# A Nanobody Against a Bacterial Zeta Toxin Domain: Substitutions at the Interface

The target is a zeta toxin domain-containing protein from bacteria. Zeta toxins are best known as the toxic halves of bacterial toxin-antitoxin systems. The sequence studied may be a single domain of a longer protein.

Target sequence: MIGVINRCLLFYINPDIVAQERFGDWNSKEAVMQAIKYCEDLREQCLRERKSLIFETVLSVQDKVDYISKAIEMGFFVRLFFVCTESPTINAARIANRVMEGGHDVPITKIISRYQKSLLNCYVVAKMVDRAYIYDNSIDDVDARLLFRLTEGNLAKQYVDDIPEWAQLICEDTL

The binder is a nanobody, a single antibody domain that meets its target mainly through three loops, CDR1, CDR2 and CDR3. Residues are numbered sequentially along each chain, not by an antibody scheme.

Starting binder sequence: QVQLQESGGGLVQAGGSLRLSCAASGNTYLGYPAGWYRQAPGKEREFVAAIISPRRINYADSVKGRFTISRDNAKNTVYLQMNSLKPEDTAVYYCASALGLYWGQGTQVTVSS

Co-folded model of the target and the binder:
Amino acid sequence: MIGVINRCLLFYINPDIVAQERFGDWNSKEAVMQAIKYCEDLREQCLRERKSLIFETVLSVQDKVDYISKAIEMGFFVRLFFVCTESPTINAARIANRVMEGGHDVPITKIISRYQKSLLNCYVVAKMVDRAYIYDNSIDDVDARLLFRLTEGNLAKQYVDDIPEWAQLICEDTL
Amino acid sequence: QVQLQESGGGLVQAGGSLRLSCAASGNTYLGYPAGWYRQAPGKEREFVAAIISPRRINYADSVKGRFTISRDNAKNTVYLQMNSLKPEDTAVYYCASALGLYWGQGTQVTVSS
Repeated sequence: MIGVINRCLLFYINPDIVAQERFGDWNSKEAVMQAIKYCEDLREQCLRERKSLIFETVLSVQDKVDYISKAIEMGFFVRLFFVCTESPTINAARIANRVMEGGHDVPITKIISRYQKSLLNCYVVAKMVDRAYIYDNSIDDVDARLLFRLTEGNLAKQYVDDIPEWAQLICEDTL
Repeated sequence: QVQLQESGGGLVQAGGSLRLSCAASGNTYLGYPAGWYRQAPGKEREFVAAIISPRRINYADSVKGRFTISRDNAKNTVYLQMNSLKPEDTAVYYCASALGLYWGQGTQVTVSS
């Protein structure tokens, strides 16, 4: 998932890149914790300084929802790009492949929990932000497919004939 | 897991005012959208008011100008100020978070003639 807070200049904030580049051992619990803290501090700095940024998150914890809400309150224009697959098993396979290629190692039981939390939080955040773009990345070796776009929480355009079941709640109009 | 508890309901004469509170447990902030719904006996639950985001607040037409939703993040509490109450406002009022994913138990508001 990529959150975009757009002004003039974009900072790309990714804890996996920070862990690999700054701490050398992204499998170490200590290096991962340091990278997370560094990215948290940098995101807060961007808000204080009114700097546009891009960051990636699995959106499974309330702290990220609170951050997005704060950015909206401070006057940032927020775009959500949410990429998901139809099954937690598909996500687990892709994370395992990233570990084989030098990526981040995550226990599979947490992947299933993160999937469910991410969908619930996406339902909420997609309605809060100025623009939301919902993608399906279920097919290996194919670019993620844009399903639909929301503007101010309402369906603005549907790009596919059939919305996958996992995305139907996010697509529905609200209040 | 968010737990919501409403308070501030009661009996009031028409034209009076009440302030409902919805306290969230377990968090210092309610980053989620927050809302109020109500259900009168024999009717379906209906929307009253919501804070969708810091910049977007929605009201049902039947309460616009009389009701005000607000939030105090330091207290993890959402409020509904209800003024110029009418007998038609009699209902159980429910606090909701995350666009209806989490609900409180409800508080009774009764408006007498």

The site combines a hydrophobic helical surface with polar loops. Target residues Val65, Ile72, Leu120, Tyr123, Val124 and Met128 supply most of the hydrophobic surface; Asp130 and Glu152 bring negative charge, and Leu175 ends the chain shown. In the starting model, Tyr32 and Pro33 of the binder's CDR1 lay against the helices, as did Leu99 and Leu101 of CDR3. Arg55 and Arg56 of CDR2 reached the charged loops, while Ile52 met Leu175.

Structures and outcomes alike were computed, from a prediction model's view of the interface, and none has been confirmed by experiment. Each variant below was compared with the parent sequence, meaning the best design up to that point.

1. The first variant carried P33V/I52Y, in CDR1 and CDR2. With P33V/I52Y, the binder was predicted to bind the target less avidly, and the parent sequence was kept. Val33 still met the target's Val124 and Met128, as Pro33 had, and Tyr52 still met its Leu175. The binder as a whole had shifted, however. Gly31 lost its backbone hydrogen bond to the target's Asp66, Ser53 lost contact with Ile72, and Tyr32 exchanged a hydrogen bond to Asn121 for one to Asp66. The cost may lie in that shift, since the substituted positions kept their contacts.

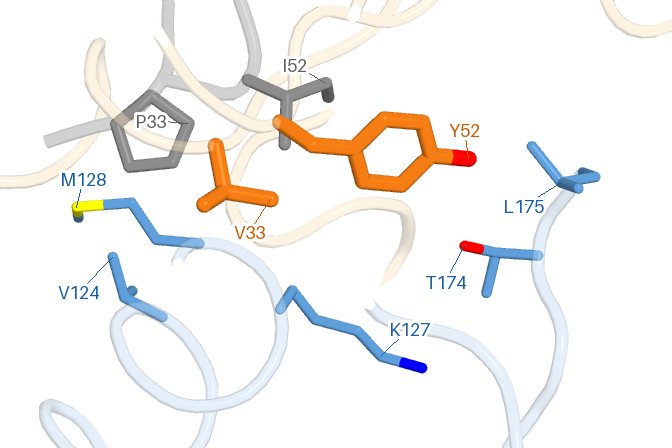
P33V and I52Y near target residues Val124, Lys127, Met128, Thr174 and Leu175, with the old side chains in gray, the new ones in orange and the target's residues in blue. The close-ups each come from a single predicted structure, whose polar contacts are dashed; the text follows the consensus of the predictions, so the two can differ.

2. The next variant combined I52Y in CDR2 with L99A in CDR3. The predicted effect of I52Y/L99A on target engagement was a large reduction relative to the parent sequence, which stood. In the parent, Ile52 touched the target's Leu175, while Leu99 lay against Tyr123 and Lys127 and gave Tyr123 a backbone hydrogen bond. The variant's placement could not be modelled reliably, so its new contacts are unknown. Alanine is much smaller than leucine, and the loss of hydrophobic surface, with nothing added in CDR3 to replace it, may have contributed.

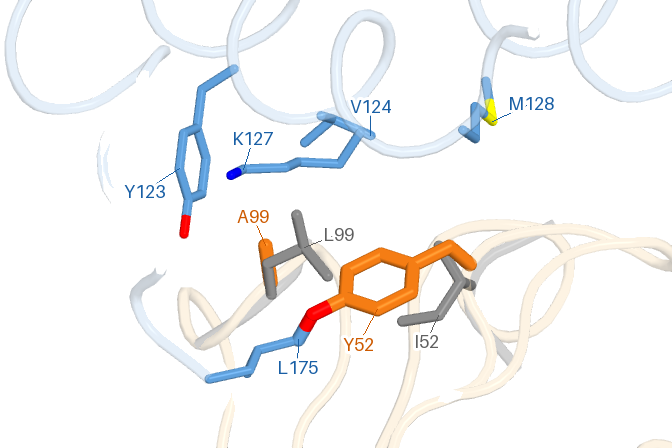
I52Y and L99A, with target residues Tyr123, Val124, Lys127, Met128 and Leu175.

3. Two CDR2 substitutions followed, S53N/N58K. The variant's predicted affinity rose above that of the parent sequence, and it became the new parent. Asn53 kept Ser53's contacts with the target's Ile72 and Met128 and added a side-chain hydrogen bond to the backbone of Met128. Residue 58 stayed at the margin of Leu175 as either asparagine or lysine. There were losses too: Arg55 gave up its salt bridge with Asp130 and its bond to the backbone of Phe76, gaining only contact with Gly75, and Arg56 lost its bond to the backbone of Met128. The new Asn53 bond is a plausible source of the gain, though the two substitutions were not tested apart.

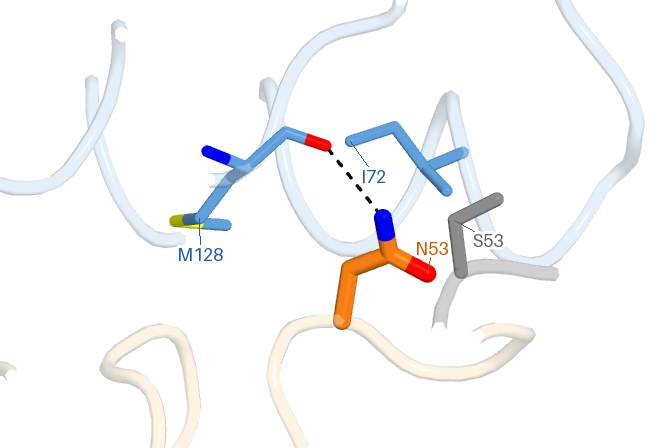
S53N beside target residues Ile72 and Met128.

4. This variant carried G31I/P33V in CDR1, I52R in CDR2 and G100K in CDR3. Placed in the parent sequence, the set was predicted to shift binding unfavorably, and it was not carried forward. Arg52 gave up the target's Leu175 but contacted Lys127 and Gly153 and formed hydrogen bonds with Asn154 and the backbone of Glu152 and Gly153. Lys100 reached Thr174, and Val33 kept Val124 and Met128 while adding Lys127. Against this, Ile31 made no lasting contact where Gly31 had bonded to Asp66, and in the shifted pose Tyr32 lost Gln62, Asn121 and Val124, partly replaced by Tyr29. Bringing Arg52 beside the target's Lys127 sets two positive charges close together, which may have offset some of its gains.

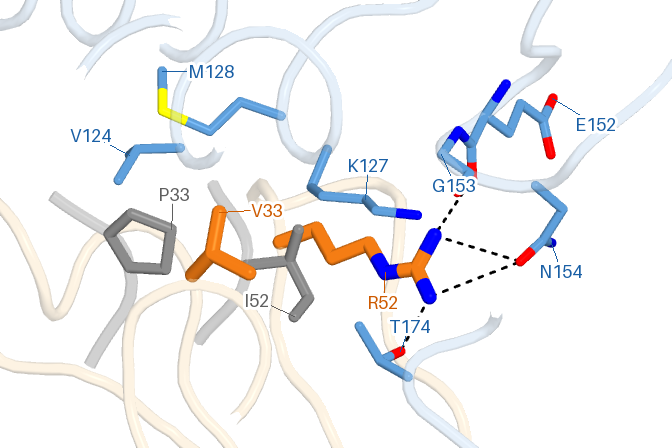
P33V and I52R, with target residues Val124, Lys127, Met128, Glu152, Gly153, Asn154 and Thr174.

5. Here two side chains were removed by R56G in CDR2 and L101G in CDR3. For the R56G/L101G variant, predicted binding deteriorated badly, and the parent sequence remained. Arg56 had contacted the target's Glu152 and formed hydrogen bonds to the backbone of Lys127 and Glu152; Leu101 had rested on Leu120 and Tyr123. No trustworthy pose emerged for the variant. Glycine has no side chain with which to replace either set of contacts, which probably explains at least part of the fall.

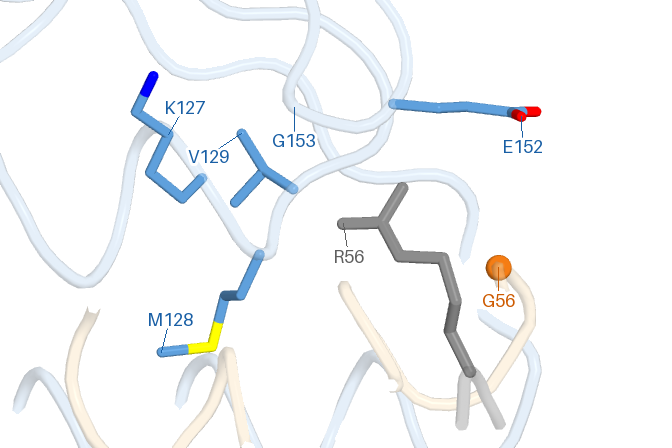
R56G, with target residues Lys127, Met128, Val129, Glu152 and Gly153.

6. The two prolines facing the target were replaced by P33V/P54Y, in CDR1 and CDR2. With P33V/P54Y, the binder was predicted to bind far less avidly, and the parent sequence was retained. Val33 now only grazed the target's Val124 and Met128. Tyr54 kept Glu73 but lost Ser69 and Ile72. The pose moved, costing Gly31 its bond to Asp66 and Tyr32 its bond to Asn121, while Tyr29 gained contacts with Leu120, Asn121 and Val124. Tyrosine is much bulkier than proline and may have been hard to accommodate at position 54.

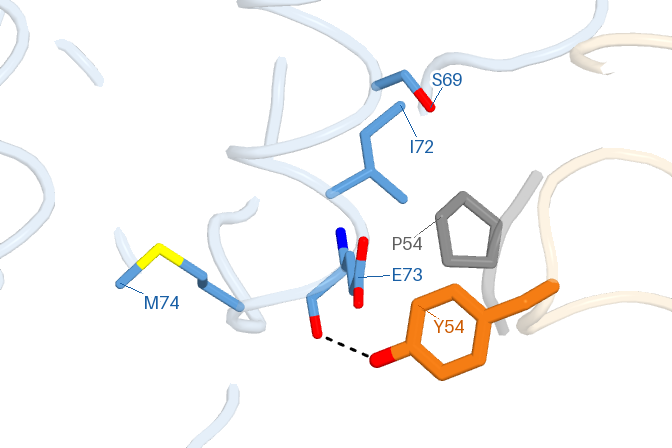
P54Y, with target residues Ser69, Ile72, Glu73 and Met74.

7. This variant joined G31F in CDR1, N53S in CDR2 and G100K/L101N in CDR3. The predicted effect of G31F/N53S/G100K/L101N on target engagement was a large reduction, and the parent sequence was unchanged. N53S restored the original serine, at a position where asparagine had bonded to the backbone of the target's Met128. L101N put a polar side chain where leucine had met Leu120 and Tyr123. The modelled pose was too uncertain to show what replaced these contacts. The polarity of Asn101 is one likely liability against that hydrophobic surface, but the four changes cannot be separated.

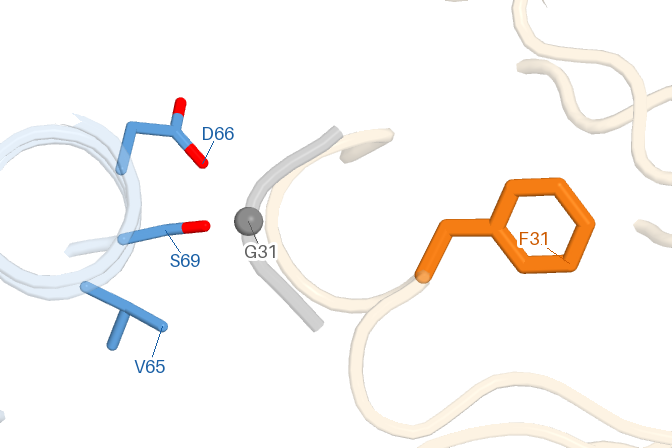
G31F laid onto the earlier design's pose, with target residues Val65, Asp66 and Ser69.

8. Three CDR1 substitutions, Y29M/G31N/Y32F, were joined by Y102G in CDR3. The variant's predicted affinity sank far below that of the parent sequence, which was kept. Tyr32 had touched the target's Gln62, Val65 and Val124 and formed hydrogen bonds with Gln62 and Asn121. Phenylalanine retains the aromatic ring but lacks the hydroxyl, so it could not keep those bonds. Tyr29 had been marginal and Tyr102 without steady contact, while Gly31 had bonded to Asp66 through its backbone. With no dependable pose, the share owed to each change stays open.

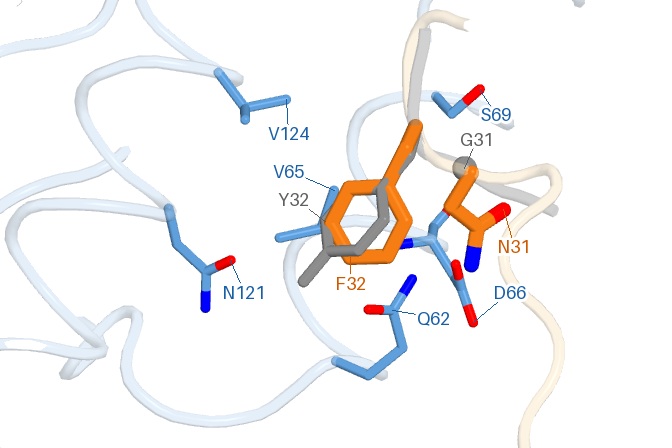
G31N and Y32F laid onto the earlier design's pose, with target residues Gln62, Val65, Asp66, Ser69, Asn121 and Val124.

9. Next came L30I/P33Y in CDR1 with I52V/P54I in CDR2. Placed in the parent sequence, the set was predicted to shift binding strongly in the unfavorable direction, and it was set aside. Leu30 had only skirted the target's Asp66, and I52V was a modest trimming beside Leu175. The other two changes altered more: Pro33 had met Val124 and Met128, and Pro54 had met Ser69, Ile72 and Glu73. No firm pose was obtained. The much greater size of Tyr33 may have been difficult to fit against the helix, though this remains a guess among four changes.

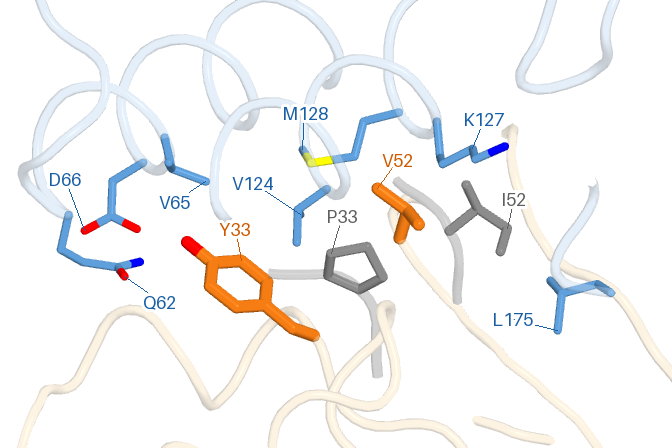
P33Y and I52V laid onto the earlier design's pose, with target residues Gln62, Val65, Asp66, Val124, Lys127, Met128 and Leu175.

10. This variant paired R56H in CDR2 with L101F in CDR3. For the R56H/L101F variant, predicted binding deteriorated, and the parent sequence stayed in place. Phe101 kept the target's Leu120 and Tyr123 and also reached Ile95 and Leu169. His56, in contrast, made no steady contact, so Arg56's interactions with Glu152 and the backbone of Lys127 disappeared. Leu99 also lost its backbone bond to Tyr123. The loss of arginine's positive charge near Glu152 probably outweighed the wider hydrophobic contact of Phe101.

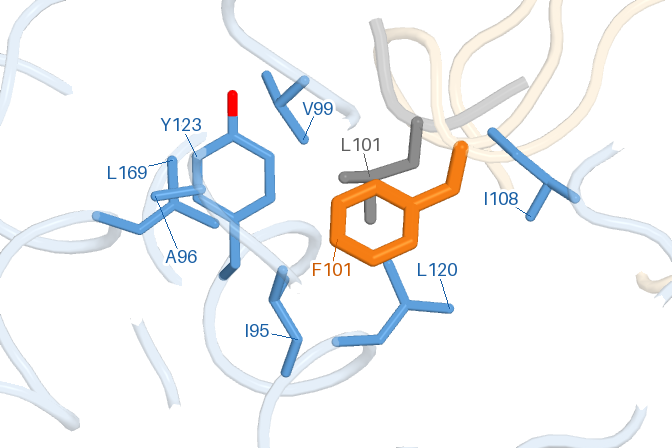
L101F, with target residues Ile95, Ala96, Val99, Ile108, Leu120, Tyr123 and Leu169.

11. The substitutions here were N53I/P54M in CDR2 and A98V/Y102K in CDR3. With N53I/P54M/A98V/Y102K, the binder was predicted to bind far less avidly, and the parent sequence was retained. Asn53 had contacted the target's Ile72 and Met128 and bonded to the backbone of Met128; Pro54 had covered Ser69, Ile72 and Glu73. Ala98 had been peripheral, and Tyr102 had no steady partner. The variant's pose was unreliable. Isoleucine's side chain cannot form hydrogen bonds, so the Met128 bond would have been lost, a probable part of the cost.

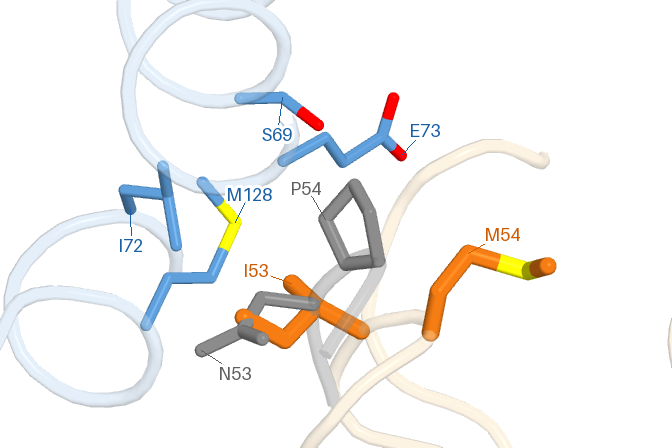
N53I and P54M, with target residues Ser69, Ile72, Glu73 and Met128.

12. Substitutions were spread over all three loops in Y29A/Y32N/R55Y/L99A. The predicted effect on target engagement was a large reduction relative to the parent sequence, which was kept. Tyr32 had engaged the target's Gln62, Val65, Asn121 and Val124, and Leu99 had engaged Tyr123 and Lys127. Arg55 had touched Gly75, and Tyr29 had scarcely reached Gln62. No convincing pose was found. Asparagine and alanine are smaller than the residues they replaced at positions 32 and 99, and the helices may have been left thinly covered.

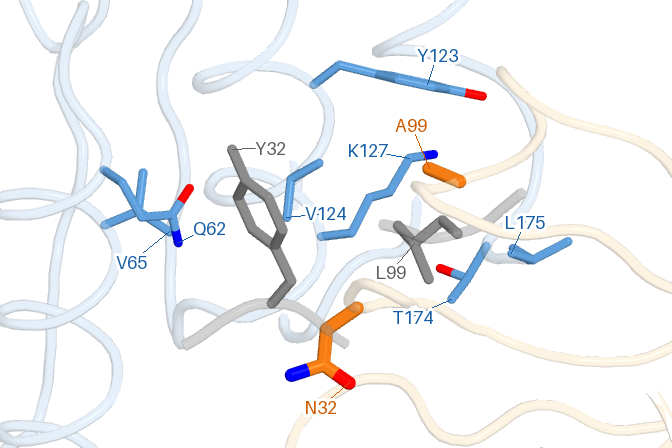
Y32N and L99A, with target residues Gln62, Val65, Tyr123, Val124, Lys127, Thr174 and Leu175.

13. This variant carried Y29F in CDR1 and L99Y/L101H/Y102K in CDR3. Its predicted affinity sank far below that of the parent sequence, which remained. Tyr99 left the target's Tyr123 and Lys127 for Gln62. His101 was only peripheral to Leu120, Tyr123 and Val124, and neither Phe29 nor Lys102 found a steady contact. As the pose shifted, Arg55 regained a salt bridge with Asp130, but Gly31, Tyr32 and Phe47 lost their links to Asp66, Asn121 and Leu175. Histidine is more polar than leucine and probably suited the hydrophobic surface around Leu120 less well.

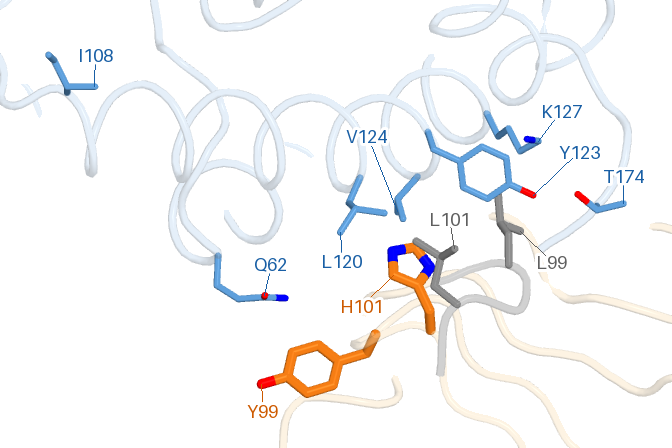
L99Y and L101H, with target residues Gln62, Ile108, Leu120, Tyr123, Val124, Lys127 and Thr174.

14. The set tested here was Y32H in CDR1, I52Y in CDR2 and L99A/G100R in CDR3. Placed in the parent sequence, it was predicted to shift binding favorably, and it became the new parent. Arg100, where glycine had made no steady contact, now touched the target's Leu169, Glu172 and Leu175 and bonded to the backbone of Leu169 and Leu175. Tyr52 kept Leu175, added Lys127 and Gly153, and formed a hydrogen bond with Asn154. Ala99 moved to Leu169. His32 gave up Gln62, Val65 and Asn121 but held Val124 and gained Met128. In the shifted pose Tyr37 bonded to Thr174, while Gly31 lost Asp66. Arg100's positive charge beside Glu172 offers a likely reason for the gain, though no single change was isolated.

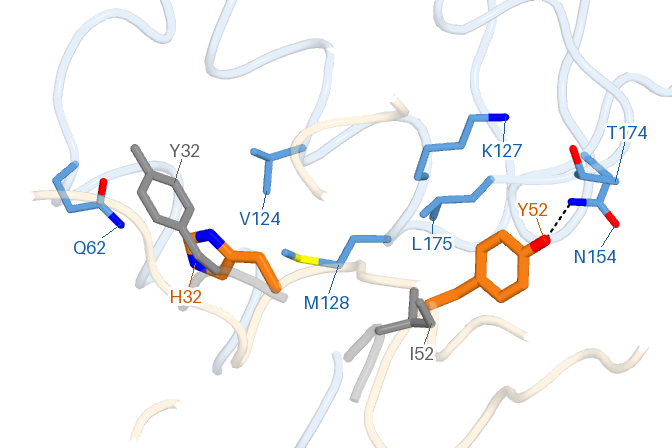
Y32H and I52Y, with target residues Gln62, Val124, Lys127, Met128, Asn154, Thr174 and Leu175.

15. Four basic residues were replaced by R55F/R56N/K58Y in CDR2 and R100W in CDR3. For this variant, predicted binding deteriorated severely, and the parent sequence was kept. In the parent, Arg56 formed salt bridges with the target's Asp130 and Glu152, and Lys58 bonded to Asn154 and the backbone of Asp173. Arg55 bonded to the backbone of Ile72, and Arg100 to that of Leu169 and Leu175. The variant gave no reliable pose. Removing four positive charges from a binder that faces several acidic residues probably cost it much of its attraction.

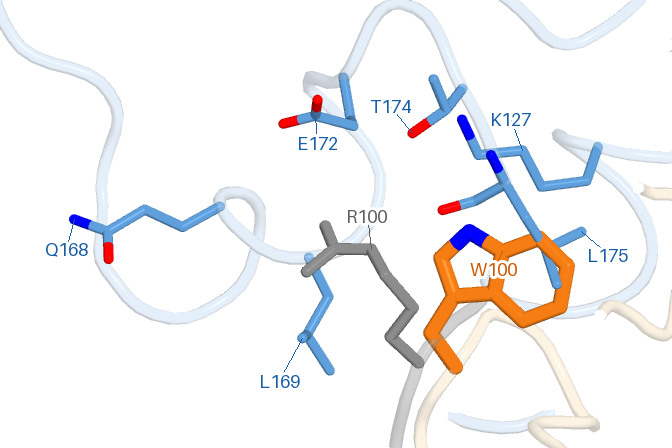
R100W laid onto the earlier design's pose, with target residues Lys127, Gln168, Leu169, Glu172, Thr174 and Leu175.

16. This variant combined A50L/Y52F/P54L in CDR2 with R100K in CDR3. With A50L/Y52F/P54L/R100K, the binder was predicted to bind far less avidly, and the parent sequence stood. Ala50 had met the target's Leu175, Tyr52 had met Lys127, Gly153 and Leu175 and bonded to Asn154, and Pro54 had only brushed Glu73. Lysine preserved the charge at position 100, but whether it kept arginine's contacts is unknown, as the pose was not dependable. Phe52 lacks the hydroxyl needed for the Asn154 bond, one probable loss among four changes.

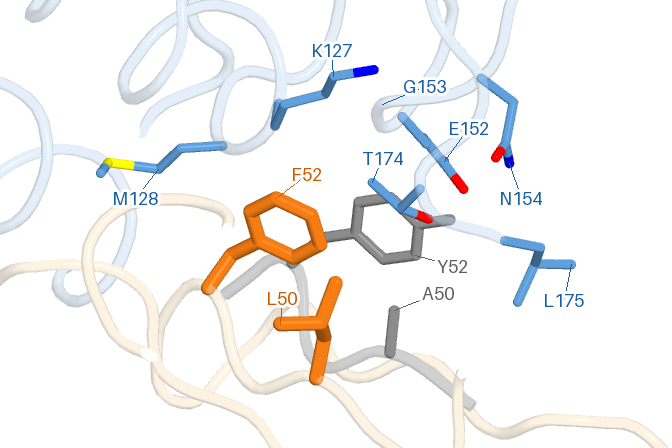
A50L and Y52F, with target residues Lys127, Met128, Glu152, Gly153, Asn154, Thr174 and Leu175.

17. Four small substitutions were made together: G35S in CDR1, P54A in CDR2 and A98S/A99S in CDR3. The predicted effect of G35S/P54A/A98S/A99S on target engagement was a large reduction, and the parent sequence was retained. Only Ala99 had a firm contact, with the target's Leu169; the other three positions were peripheral. The old contacts therefore do little to explain so large a fall, and no sound pose was available for the new ones. Serine's polar hydroxyl may have been unwelcome beside Leu169.

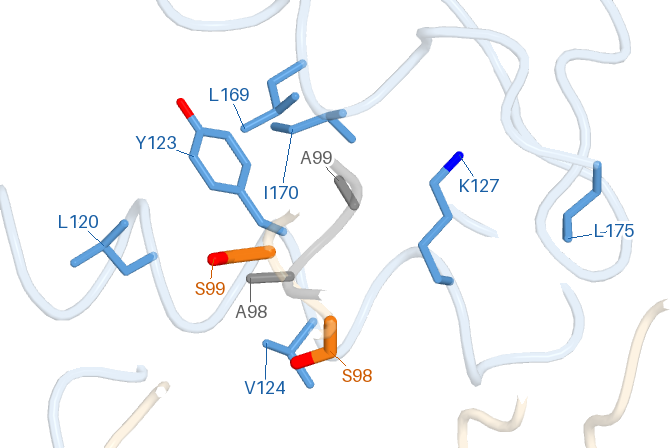
A98S and A99S, with target residues Leu120, Tyr123, Val124, Lys127, Leu169, Ile170 and Leu175.

18. This variant carried R56P in CDR2 and A96L/A99S/Y102M in CDR3. Its predicted affinity sank far below that of the parent sequence, which was kept. Arg56 had bridged the target's Asp130 and Glu152, Ala99 had met Leu169, and Tyr102 had met Leu120. Ala96 had lain at the edge of Leu175. The variant's pose could not be trusted. Proline carries no charge, so both salt bridges would have been lost, probably a substantial part of the cost.

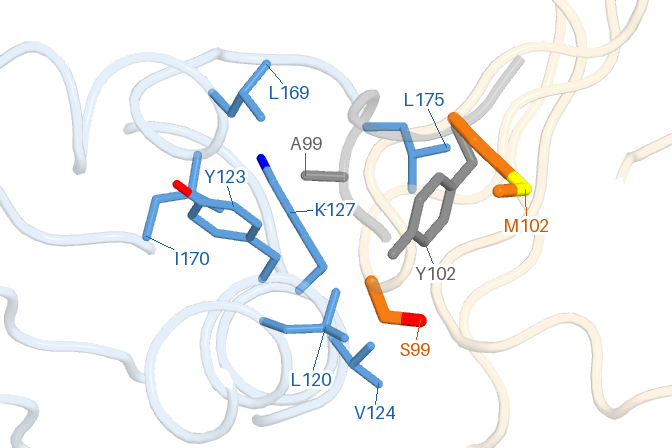
A99S and Y102M laid onto the earlier design's pose, with target residues Leu120, Tyr123, Val124, Lys127, Leu169, Ile170 and Leu175.

The best design overall was therefore the Y32H/I52Y/L99A/G100R variant, built on S53N/N58K. It was predicted to bind far better than the starting binder, with a confidently modelled interface.

Final binder sequence: QVQLQESGGGLVQAGGSLRLSCAASGNTYLGHPAGWYRQAPGKEREFVAAIYNPRRIKYADSVKGRFTISRDNAKNTVYLQMNSLKPEDTAVYYCASAARLYWGQGTQVTVSS

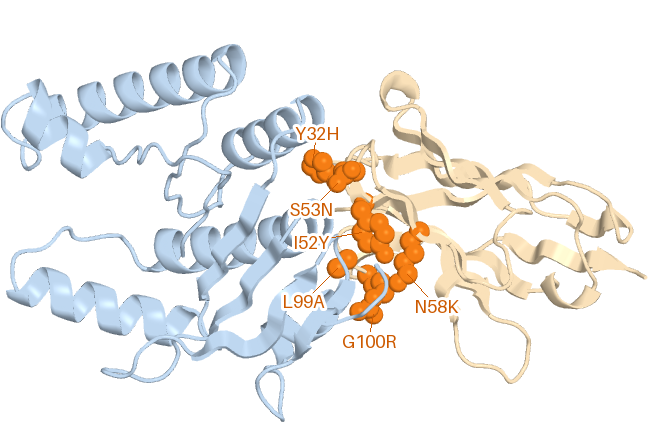
The whole final complex, with the target in pale blue, the binder in pale orange and the side chains that differ from the start as orange spheres.

Taken together, the predictions favor a binder that sets positive charge against the target's acidic loops and compact or hydrophobic residues against its helices. Arginine at position 56 has the most consistent support: it faces Asp130 and Glu152, and glycine, histidine, asparagine and proline there all appeared in weaker variants. Arginine at 100 is favored beside Glu172 and Leu175. Lysine and tryptophan at that position appeared only in losing sets, so charge alone may not suffice.

In the rest of CDR2, the predictions favor asparagine at 53, which can bond to the backbone of Met128, and lysine at 58, near Asn154 and Asp173. Tyrosine at 52 suits Leu175 and Asn154 in the final setting, but it also featured in two losing variants, so its value seems to depend on its neighbors. The same holds for alanine at 99, which lost twice without Arg100 and succeeded only alongside it.

Against the helices, leucine at 101 is favored near Tyr123 and Leu169. Glycine and the polar asparagine and histidine fared poorly there, while phenylalanine made broad contact but was tested only with the loss of Arg56. Proline is favored at 33 and 54, since every replacement tried at either position fell in a losing set. Histidine at 32 is acceptable against Val124 and Met128, at least in the final combination.

What the predictions advise against is removing the basic residues of CDR2, placing polar side chains at position 101, and adding bulk at the two prolines. Most substitutions were tested in groups, so these preferences are best read as guides for further testing, not as settled rules.